Substitutions in an antibody Fv modelled against a NifU family protein

The starting design was an antibody Fv that sat against a largely helical face of a NifU family protein from Chloroflexota, with the heavy chain making most of the contacts. All structures and binding effects described here were computed, not measured, and may be mistaken.

Target: MTDQTTTDEQRLKDLLQNISSYMEQYHNGWVKYVEFDGKVLKVQLGGACNGCDLTQTTLNGWIAGTIKPFFPQIESVEAV

Starting design: VH: QVQLVQSGAEVKKPGSSVKVSCKASGGSLDDYLVSWVRQAPGQGLEWMGGIAPLVRYPNYAQKFQGRVTITADESSAYMELSSLRSEDTAVYYCATLEIYKENYGFEYWGQGTLVTVSS VL: DIQMTQSPSTLSASVGDRVTITCRASQNVEKYVAWYQQKPGKAPNLLIYKASNLYTGVPSRFSGSGSGTEFTLTISSLQPDDLATYYCQQILDGRTFGQGTKVEVK

Folding the sequences together gives this model.
């Protein structure tokens, strides 16, 4: 049985893991999945980027920009 | 604005593999998603898959899952198609969109690479 | 994968005619459809994104409409430069193309 919401949730988690791995390797940061209601994706951001050019606002914008082309139905990505 | 330059035409035998490259001229692909689209002679466009290069996240069309591998580095993306058959003869395009624009259409296209599969 | 079915496959029209091309999705794609123009021997050019938004530099005689499963591309007054093949593409889940509509001169 295929559940569209569950399939999208797993795909989002997979993409967020790749994003988080990049952040951990190059920016001393991380992102974790919190919840997705079909329009709003909530994530948790953490860690510190010592000497990194990215701010938390820029990280959130970049995260949304990377995710939305794969999940255009997402209206916003919010950090909690 | 990005300019995409693809590798040259190739002639391949059935059963072999081909790897086509797509290089961003004078820049990087960090802020782009890159897709591969093919077109057999006299036929329509067929999306094969794409990649978010910076986070190295590929996705593939179901038809090509298992035969196509899409990879990238900072300035280039690559598409490798294995177990080639004559029906894989086509022009292969790379196409990109910018991650910060919310249009999600392919704005920039490479010049295309002809791959001919024949005995 | 989401299927996109274009009609007609070929369209003959005179310069000045209003041309309408239709694309049907196999499931609801909201407004996540793009339209492209392709001339022989060339890569496609983006015309319309998100069903109805005209891409920069595209002449205003081009327009797009629709949502859900049915979408149209309209050329209000066909010009010689518009003789090409047109493709719709859904971008909600994957990026599948319609089979194309070739526009020819009568």
């Amino acid at each position: 049985m295929t559940d569209q919401t569950t399939t999208d949730e797993q795909r989002l988690k997979d993409l967020l893991q790749n994003i988080s791995s990049y952040m951990e390797q190059y920016h001393n940061g991380w992102v974790k999945y919190v919840e997705f209601d079909g329009k709003v994706l909530k994530v948790q951001l953490g860690g510190a980027c010592n000497g990194c050019d990215l701010t938390q606002t820029t990280l959130n914008g970049w995260i949304a920009g990377t995710i939305k082309p794969f999940f255009p139905q997402i209206e916003s990505v919010e950090a909690v | 604005q990005v300019q995409l330059v693809q590798s040259g035409a190739e002639v391949k035998k059935p059963g072999s593999s081909v790897k086509v490259s797509c290089k961003a001229s004078g820049g990087s692909l960090d802020d782009y998603l890159v897709s591969w689209v093919r077109q057999a002679p006299g036929q329509g466009l067929e999306w094969m898959g794409g990649i978010a290069p910076l986070v190295r996240y590929p996705n593939y069309a179901q038809k090509f899952q298992g035969r196509v591998t899409i990879t990238a580095d900072e300035s280039s993306a690559y598409m490798e198609l294995s177990s080639l058959r004559s029906e894989d003869t086509a022009v292969y395009y790379c196409a990109t969109l910018e991650i910060y624009k919310e249009n999600y259409g392919f704005e920039y296209w490479g010049q295309g690479t002809l791959v001919t599969v024949s005995s | 994968d989401i299927q996109m079915t274009q009609s007609p496959s070929t369209l003959s029209a005179s310069v000045g005619d209003r041309v309408t091309i239709t694309c049907r999705a196999s499931q609801n794609v909201e407004k996540y459809v793009a339209w492209y123009q392709q001339k022989p021997g060339k890569a496609p050019n983006l015309l319309i994104y998100k069903a109805s938004n005209l891409y920069t530099g595209v002449p205003s005689r081009f327009s797009g409409s629709g949502s859900g499963t049915e979408f149209t591309l309209t050329i209000s007054s066909l010009q010689p430069d518009d003789l090409a093949t047109y493709y719709c593409q859904q971008i909600l889940d994957g990026r599948t193309f319609g089979q194309g509509t070739k526009v020819e001169v009568k």

Binder residues carry H: or L: for the heavy or light chain, target residues have no prefix, and numbering is sequential along each chain. CDR-H2 lay across Asp14, Leu15, Asn18, Ile19 and Tyr22 and reached Trp62 and Phe70. CDR-H3 followed the helical stretch from Trp62 to Pro69, where H:Glu102 formed a salt bridge with Lys68. The light chain met Pro69 and the loop at Pro72, and L:Glu30 paired with Lys39. Each variant was built on, and compared with, the best design so far, called the baseline.

The first variant was H:L97N + L:L92Y. H:Leu97 had rested against Pro69, while L:Leu92 only grazed Phe70, Pro72 and Gln73. Predicted binding was greatly reduced, and the complex could not be modelled reliably. A polar amide may be a poor partner for the proline ring, or tyrosine may have been too bulky beside the loop.

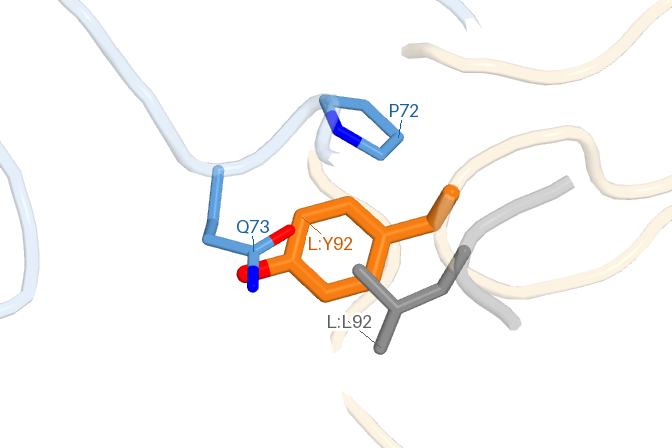
L:L92Y near Pro72 and Gln73, with the old side chain in gray, the new one in orange and target residues in blue. Throughout, dashed lines are the polar contacts of just the one model drawn; only those that persist from model to model count as bonds in the text.

In H:V55T + H:Y100W + L:Y32T, the valine had nestled among Asn18, Ile19, Tyr22 and Trp62, its backbone hydrogen-bonded to Asn18. H:Tyr100 had touched Trp62, and L:Tyr32 had lain against Pro72 and bonded to its backbone. The result was a large predicted loss, with no dependable placement. Threonine keeps valine's shape but brings a hydroxyl into mostly nonpolar surroundings, one possible cost alongside losing the ring at Pro72.

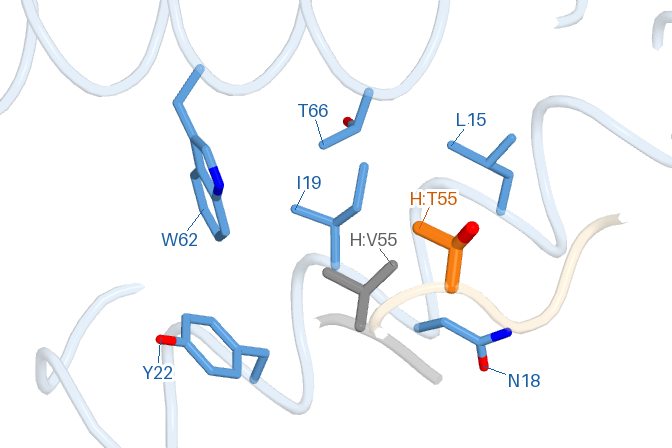
H:V55T among Leu15, Asn18, Ile19, Tyr22, Trp62 and Thr66.

H:V55Y + H:Y57S + H:N59W replaced that same valine, the tyrosine covering Asp14, Leu15 and Phe70, and an asparagine touching Phe70. This variant was predicted to bind far worse, and its position on the target was uncertain. Two large rings may have crowded CDR-H2, while serine would leave the tyrosine's patch uncovered.

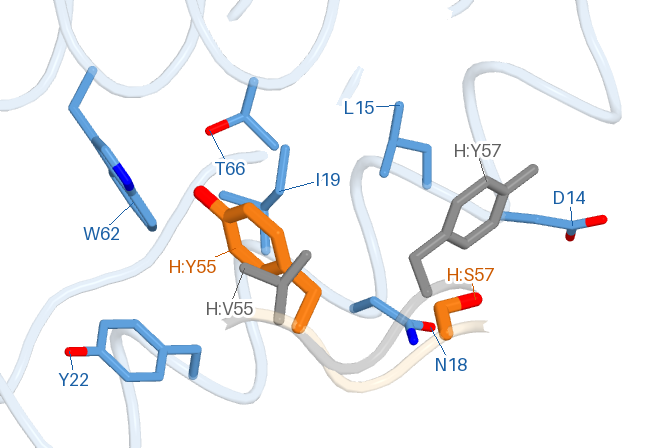
H:V55Y + H:Y57S near Leu15, Asn18, Ile19 and Tyr22, with the variant superposed on the baseline's pose.

H:Y100V + L:L92I + L:R95G altered the contact with Trp62, the leucine at the edge of the interface, and an arginine hydrogen-bonded to the Pro69 backbone. The combination was predicted to be deleterious. No trustworthy complex emerged, but valine would have less reach than tyrosine, and glycine could have loosened CDR-L3.

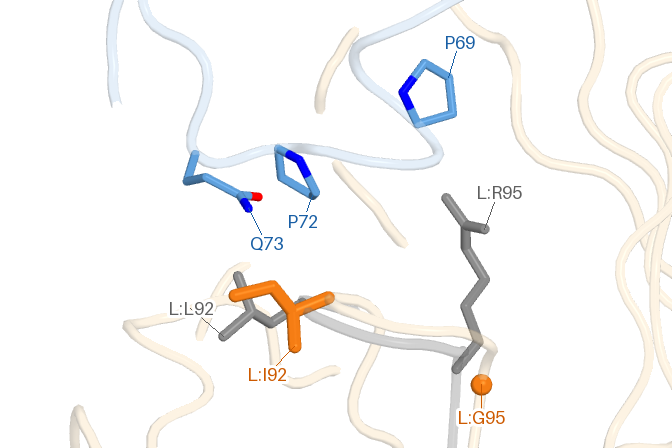
L:L92I + L:R95G near Pro69, Pro72 and Gln73.

H:V55L + H:I99L made conservative exchanges at the valine between Ile19 and Trp62 and the isoleucine over Gly65. Predicted binding was reduced. H:Leu55 kept the backbone bond to Asn18 and touched Ile19 and Thr66, but left Tyr22 and Trp62, and H:Leu54 also lost Trp62. H:Leu99 met Pro69 instead of Gly65, while H:Tyr100 gained Gly65 and a hydrogen bond to Trp62. The longer side chain at H:55 probably fitted less snugly.

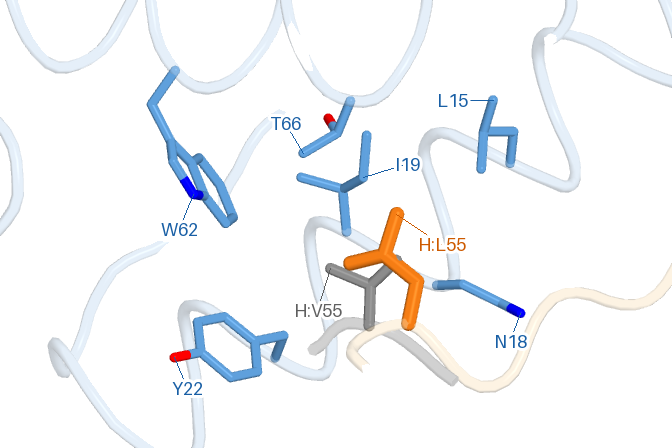
H:V55L among Asn18, Ile19, Tyr22, Trp62 and Thr66.

H:N59D + L:D93S changed the asparagine beside Phe70 and an aspartate in marginal contact with Arg11. The pair was predicted to be beneficial and became the baseline. H:Asp59 kept Phe70 and formed a salt bridge with Arg11, while L:Ser93 lay loosely near Gln4, Asp8 and Arg11. H:Tyr57 added contact with Asn18, and H:Tyr100 with Gly65. In effect, a negative charge had moved to where it could engage Arg11, and removing it from near Asp8 may also have helped.

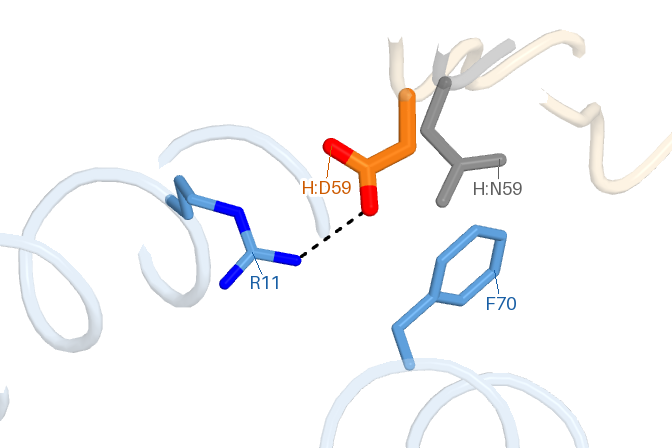
H:N59D beside Arg11 and Phe70.

H:Y57D + L:L92F replaced the peripheral leucine and a tyrosine that now bonded to the Arg11 backbone while covering Asp14, Leu15, Asn18 and Phe70. Predicted binding fell steeply, leaving no credible arrangement to inspect. Despite the nearby arginine, aspartate would also face Asp14 and could hardly cover Leu15 and Phe70.

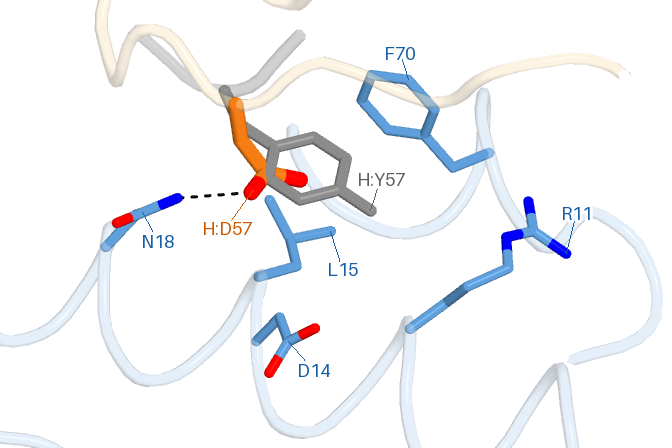
H:Y57D near Arg11, Asp14, Leu15, Asn18 and Phe70.

In H:I99K + L:Y32F, the isoleucine had been touching Gly65 and Pro69, and the tyrosine had both contacted and hydrogen-bonded to Pro72. Predicted binding was improved, and both substitutions were carried forward. H:Lys99 kept both contacts, presumably through its hydrocarbon stem, and formed no salt bridge. L:Phe32 gave up the hydrogen bond but lay against Pro72 and Gln73. The hydroxyl thus seemed dispensable, although the contacts did not clearly explain the gain.

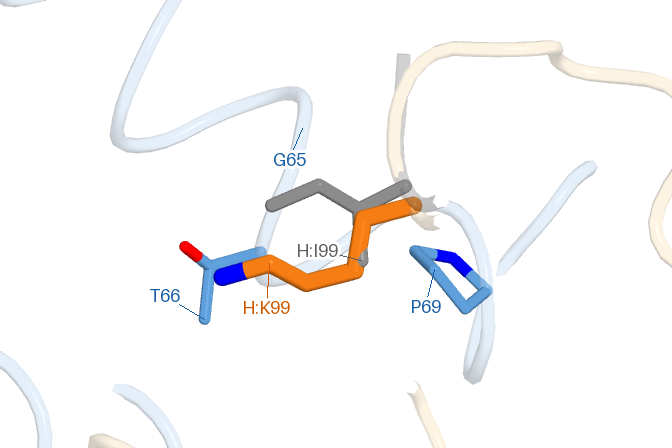
H:I99K beside Gly65, Thr66 and Pro69.

H:L54G + H:Y57L removed a leucine resting on Tyr22 and Trp62, together with the tyrosine spanning Arg11 to Phe70. This was predicted to be strongly deleterious. H:Gly54 made only a backbone hydrogen bond to Tyr22, and H:Leu57 kept Leu15, Asn18 and Phe70 but lost Arg11 and Asp14. The unaltered H:Val55 came away from Asn18 and Ile19, suggesting that its neighbours had helped seat the loop.

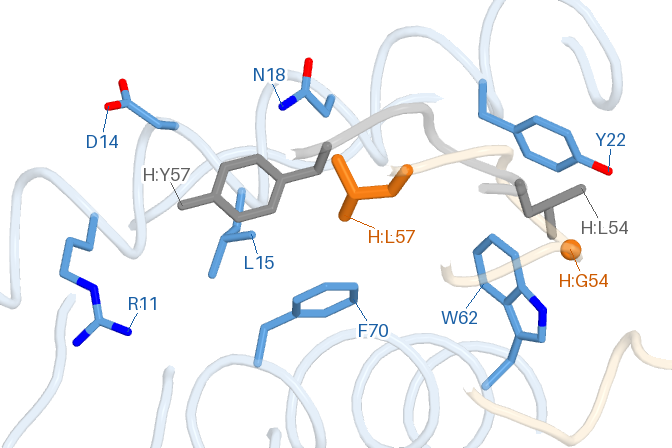
H:Y57L + H:L54G near Leu15, Asn18, Tyr22, Trp62 and Phe70.

H:L33Y + H:R56N exchanged a leucine against Pro69 and Phe70 and an arginine whose backbone bonded to Asn18. Predicted binding was essentially unchanged, so the baseline stood. Both new residues reproduced the old contacts, though H:Tyr104 lost Pro69. A bond made by the backbone plausibly depends little on the side chain.

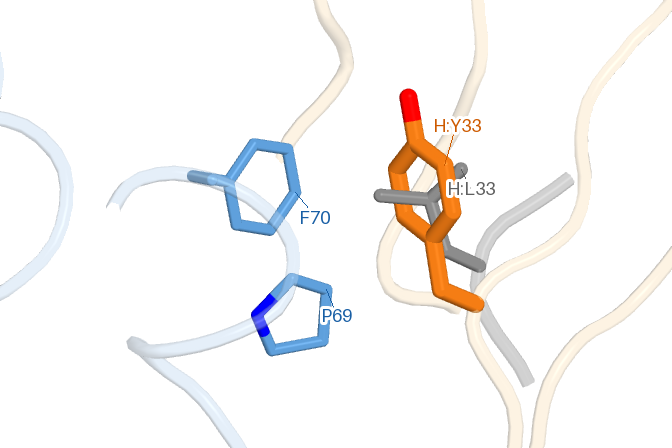
H:L33Y beside Pro69 and Phe70.

H:Y100W + L:F32Y + L:L92N involved residues then touching Gly65, Pro72 with Gln73, and Gln73, respectively. The set was predicted to be neutral and was not kept. H:Trp100 reached both Trp62 and Gly65, L:Tyr32 restored the bond to Pro72, and L:Ser93 bonded to Asp8. However, H:Lys99 lost Gly65, and L:Asn92 only brushed the loop. These changes may have cancelled, and tryptophan's tolerance here suggested that it had not driven the earlier loss with H:V55T + L:Y32T.

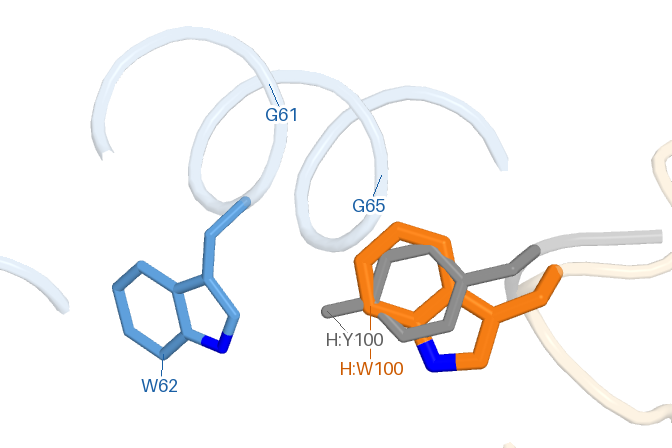
H:Y100W beside Gly61, Trp62 and Gly65.

H:I51L + H:Y100L changed an isoleucine that scarcely reached Phe70 and the tyrosine over Gly65. A large predicted loss followed. H:Leu51 remained marginal, H:Leu100 hardly met Gly65, and the salt bridge between L:Glu30 and Lys39 disappeared. Glycine leaves a flat patch on a helix that a ring may cover better than a branched chain, though H:Leu51 could also have disturbed CDR-H2 from within.

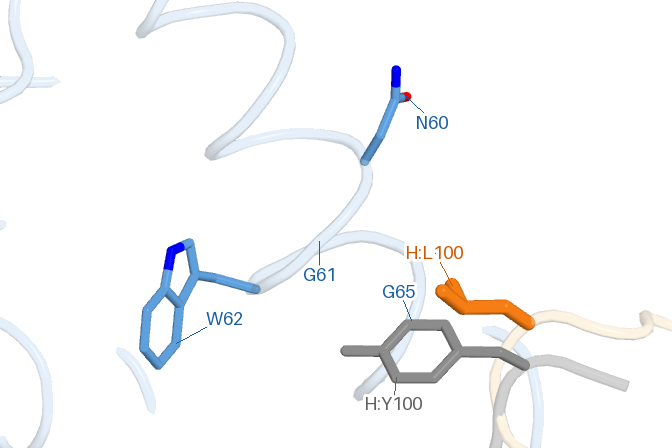
H:Y100L near Asn60, Gly61, Trp62 and Gly65.

H:Y57R + L:F32G took away the rings covering Leu15 and Phe70 on one side and Pro72 and Gln73 on the other. The variant was predicted to bind much worse and could not be placed with confidence. Arginine might have been repelled by Arg11, and glycine offered no side chain to cover the proline.

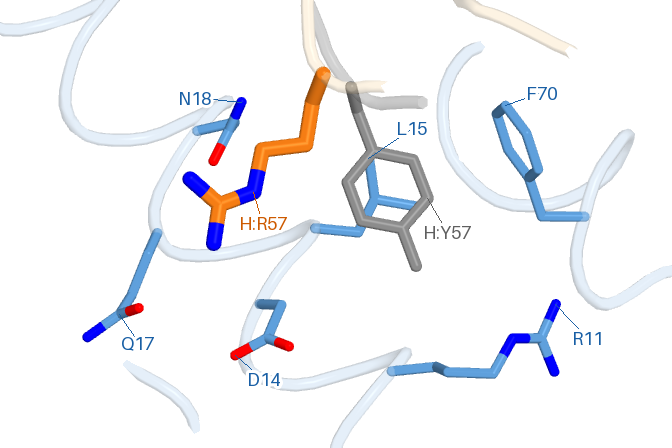
H:Y57R near Arg11, Asp14, Leu15 and Phe70, with the variant superposed on the baseline's pose.

H:L33F + H:Y57I replaced the leucine on Pro69 and Phe70 and the tyrosine bonded to the Arg11 backbone. Predicted binding was reduced. H:Phe33 kept both contacts, but H:Ile57 held only Asn18 and Phe70, and H:Val55 again lost Asn18 and Ile19. Since a ring at H:33 had been tolerated before, the shorter residue at H:57 was the likelier cause.

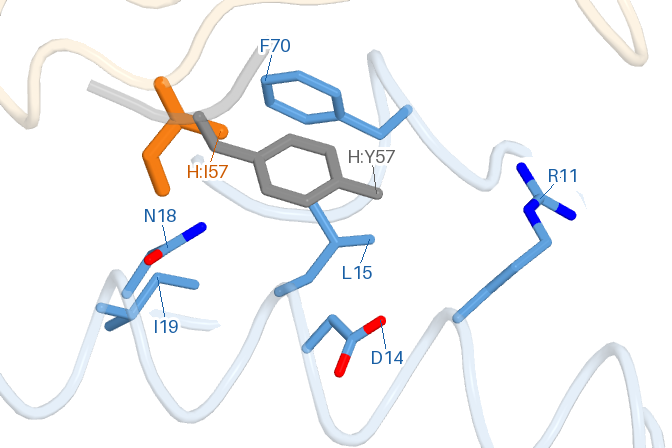
H:Y57I near Arg11, Asp14, Leu15, Asn18 and Phe70.

H:L33V + L:I91Y + L:L92A changed the same heavy-chain leucine, an isoleucine just within reach of Pro72, and the leucine against Gln73. This gave a predicted gain and a new baseline. H:Val33 kept Pro69 and Phe70, and L:Tyr91 stayed peripheral. The L:Ala92 backbone hydrogen-bonded to Gln73 and L:Ser93 bonded to Asp8, while L:Arg95 lost its bond to Pro69. A smaller residue at L:92 may have let CDR-L3 settle closer, but the three effects could not be separated.

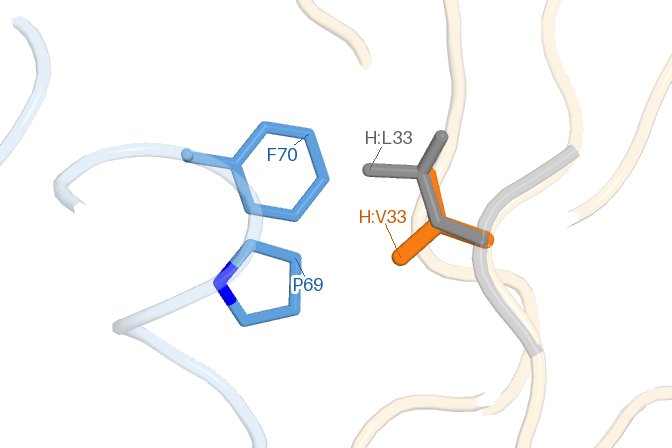
H:L33V beside Pro69 and Phe70.

H:Y57I + H:L97F substituted the tyrosine over Leu15 and Phe70 and the leucine against Pro69. It was predicted to be highly deleterious. H:Phe97 still touched Pro69, but the Fv shifted, leaving H:Ile57 on Ile19. H:Leu54 lost Tyr22 and Trp62, and H:Val55 lost its bond to Asn18. New contacts from H:Pro58 to Asn18, H:Asp59 to Leu15 and L:Ser93 to Arg11 apparently did not compensate. Extra bulk at H:97 may have displaced a binder already loosened at H:57.

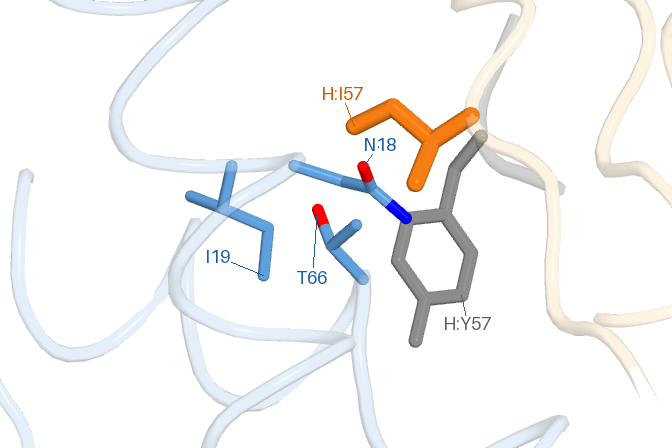
H:Y57I near Asn18, Ile19 and Thr66, with the baseline superposed on the variant's pose.

The best design overall therefore carried H:L33V + H:N59D + H:I99K + L:Y32F + L:I91Y + L:L92A + L:D93S. It was predicted to bind far better than the starting design, with a confidently modelled interface.

Final design: VH: QVQLVQSGAEVKKPGSSVKVSCKASGGSLDDYVVSWVRQAPGQGLEWMGGIAPLVRYPDYAQKFQGRVTITADESSAYMELSSLRSEDTAVYYCATLEKYKENYGFEYWGQGTLVTVSS VL: DIQMTQSPSTLSASVGDRVTITCRASQNVEKFVAWYQQKPGKAPNLLIYKASNLYTGVPSRFSGSGSGTEFTLTISSLQPDDLATYYCQQYASGRTFGQGTKVEVK

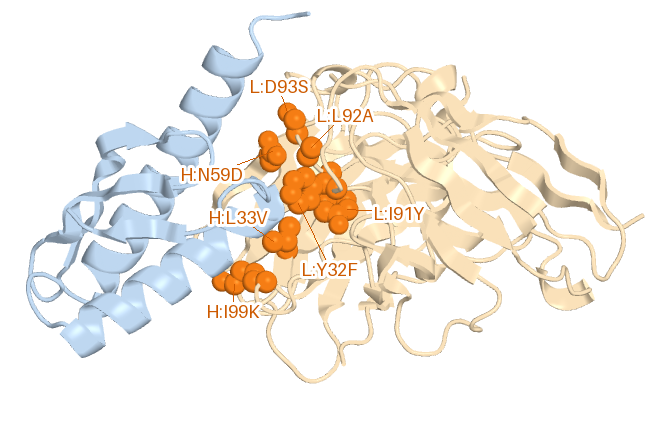
The final complex, with the target in pale blue, the binder in pale orange and side chains that differ from the start as orange spheres.

Although no substitution was tested alone, the predictions favored a close-fitting CDR-H2: leucine at H:54 against Tyr22 and Trp62, compact nonpolar valine at H:55, backbone bonds to Asn18, and tyrosine at H:57 spanning Arg11, Leu15 and Phe70. Elsewhere they favored aromatic rings at H:100 over Gly65 and L:32 over Pro72, and leucine at H:97 against Pro69, while H:33 accepted side chains of varied size and H:99 accepted lysine. At the rim they favored aspartate at H:59 for Arg11, alanine at L:92 by Gln73, and serine at L:93 for Gln4 and Asp8, with the untested H:Glu102 still paired with Lys68. They argued against replacing H:Val55, H:Tyr57 or H:Leu97, removing the rings at H:100 or L:32, and placing an aromatic side chain at L:92.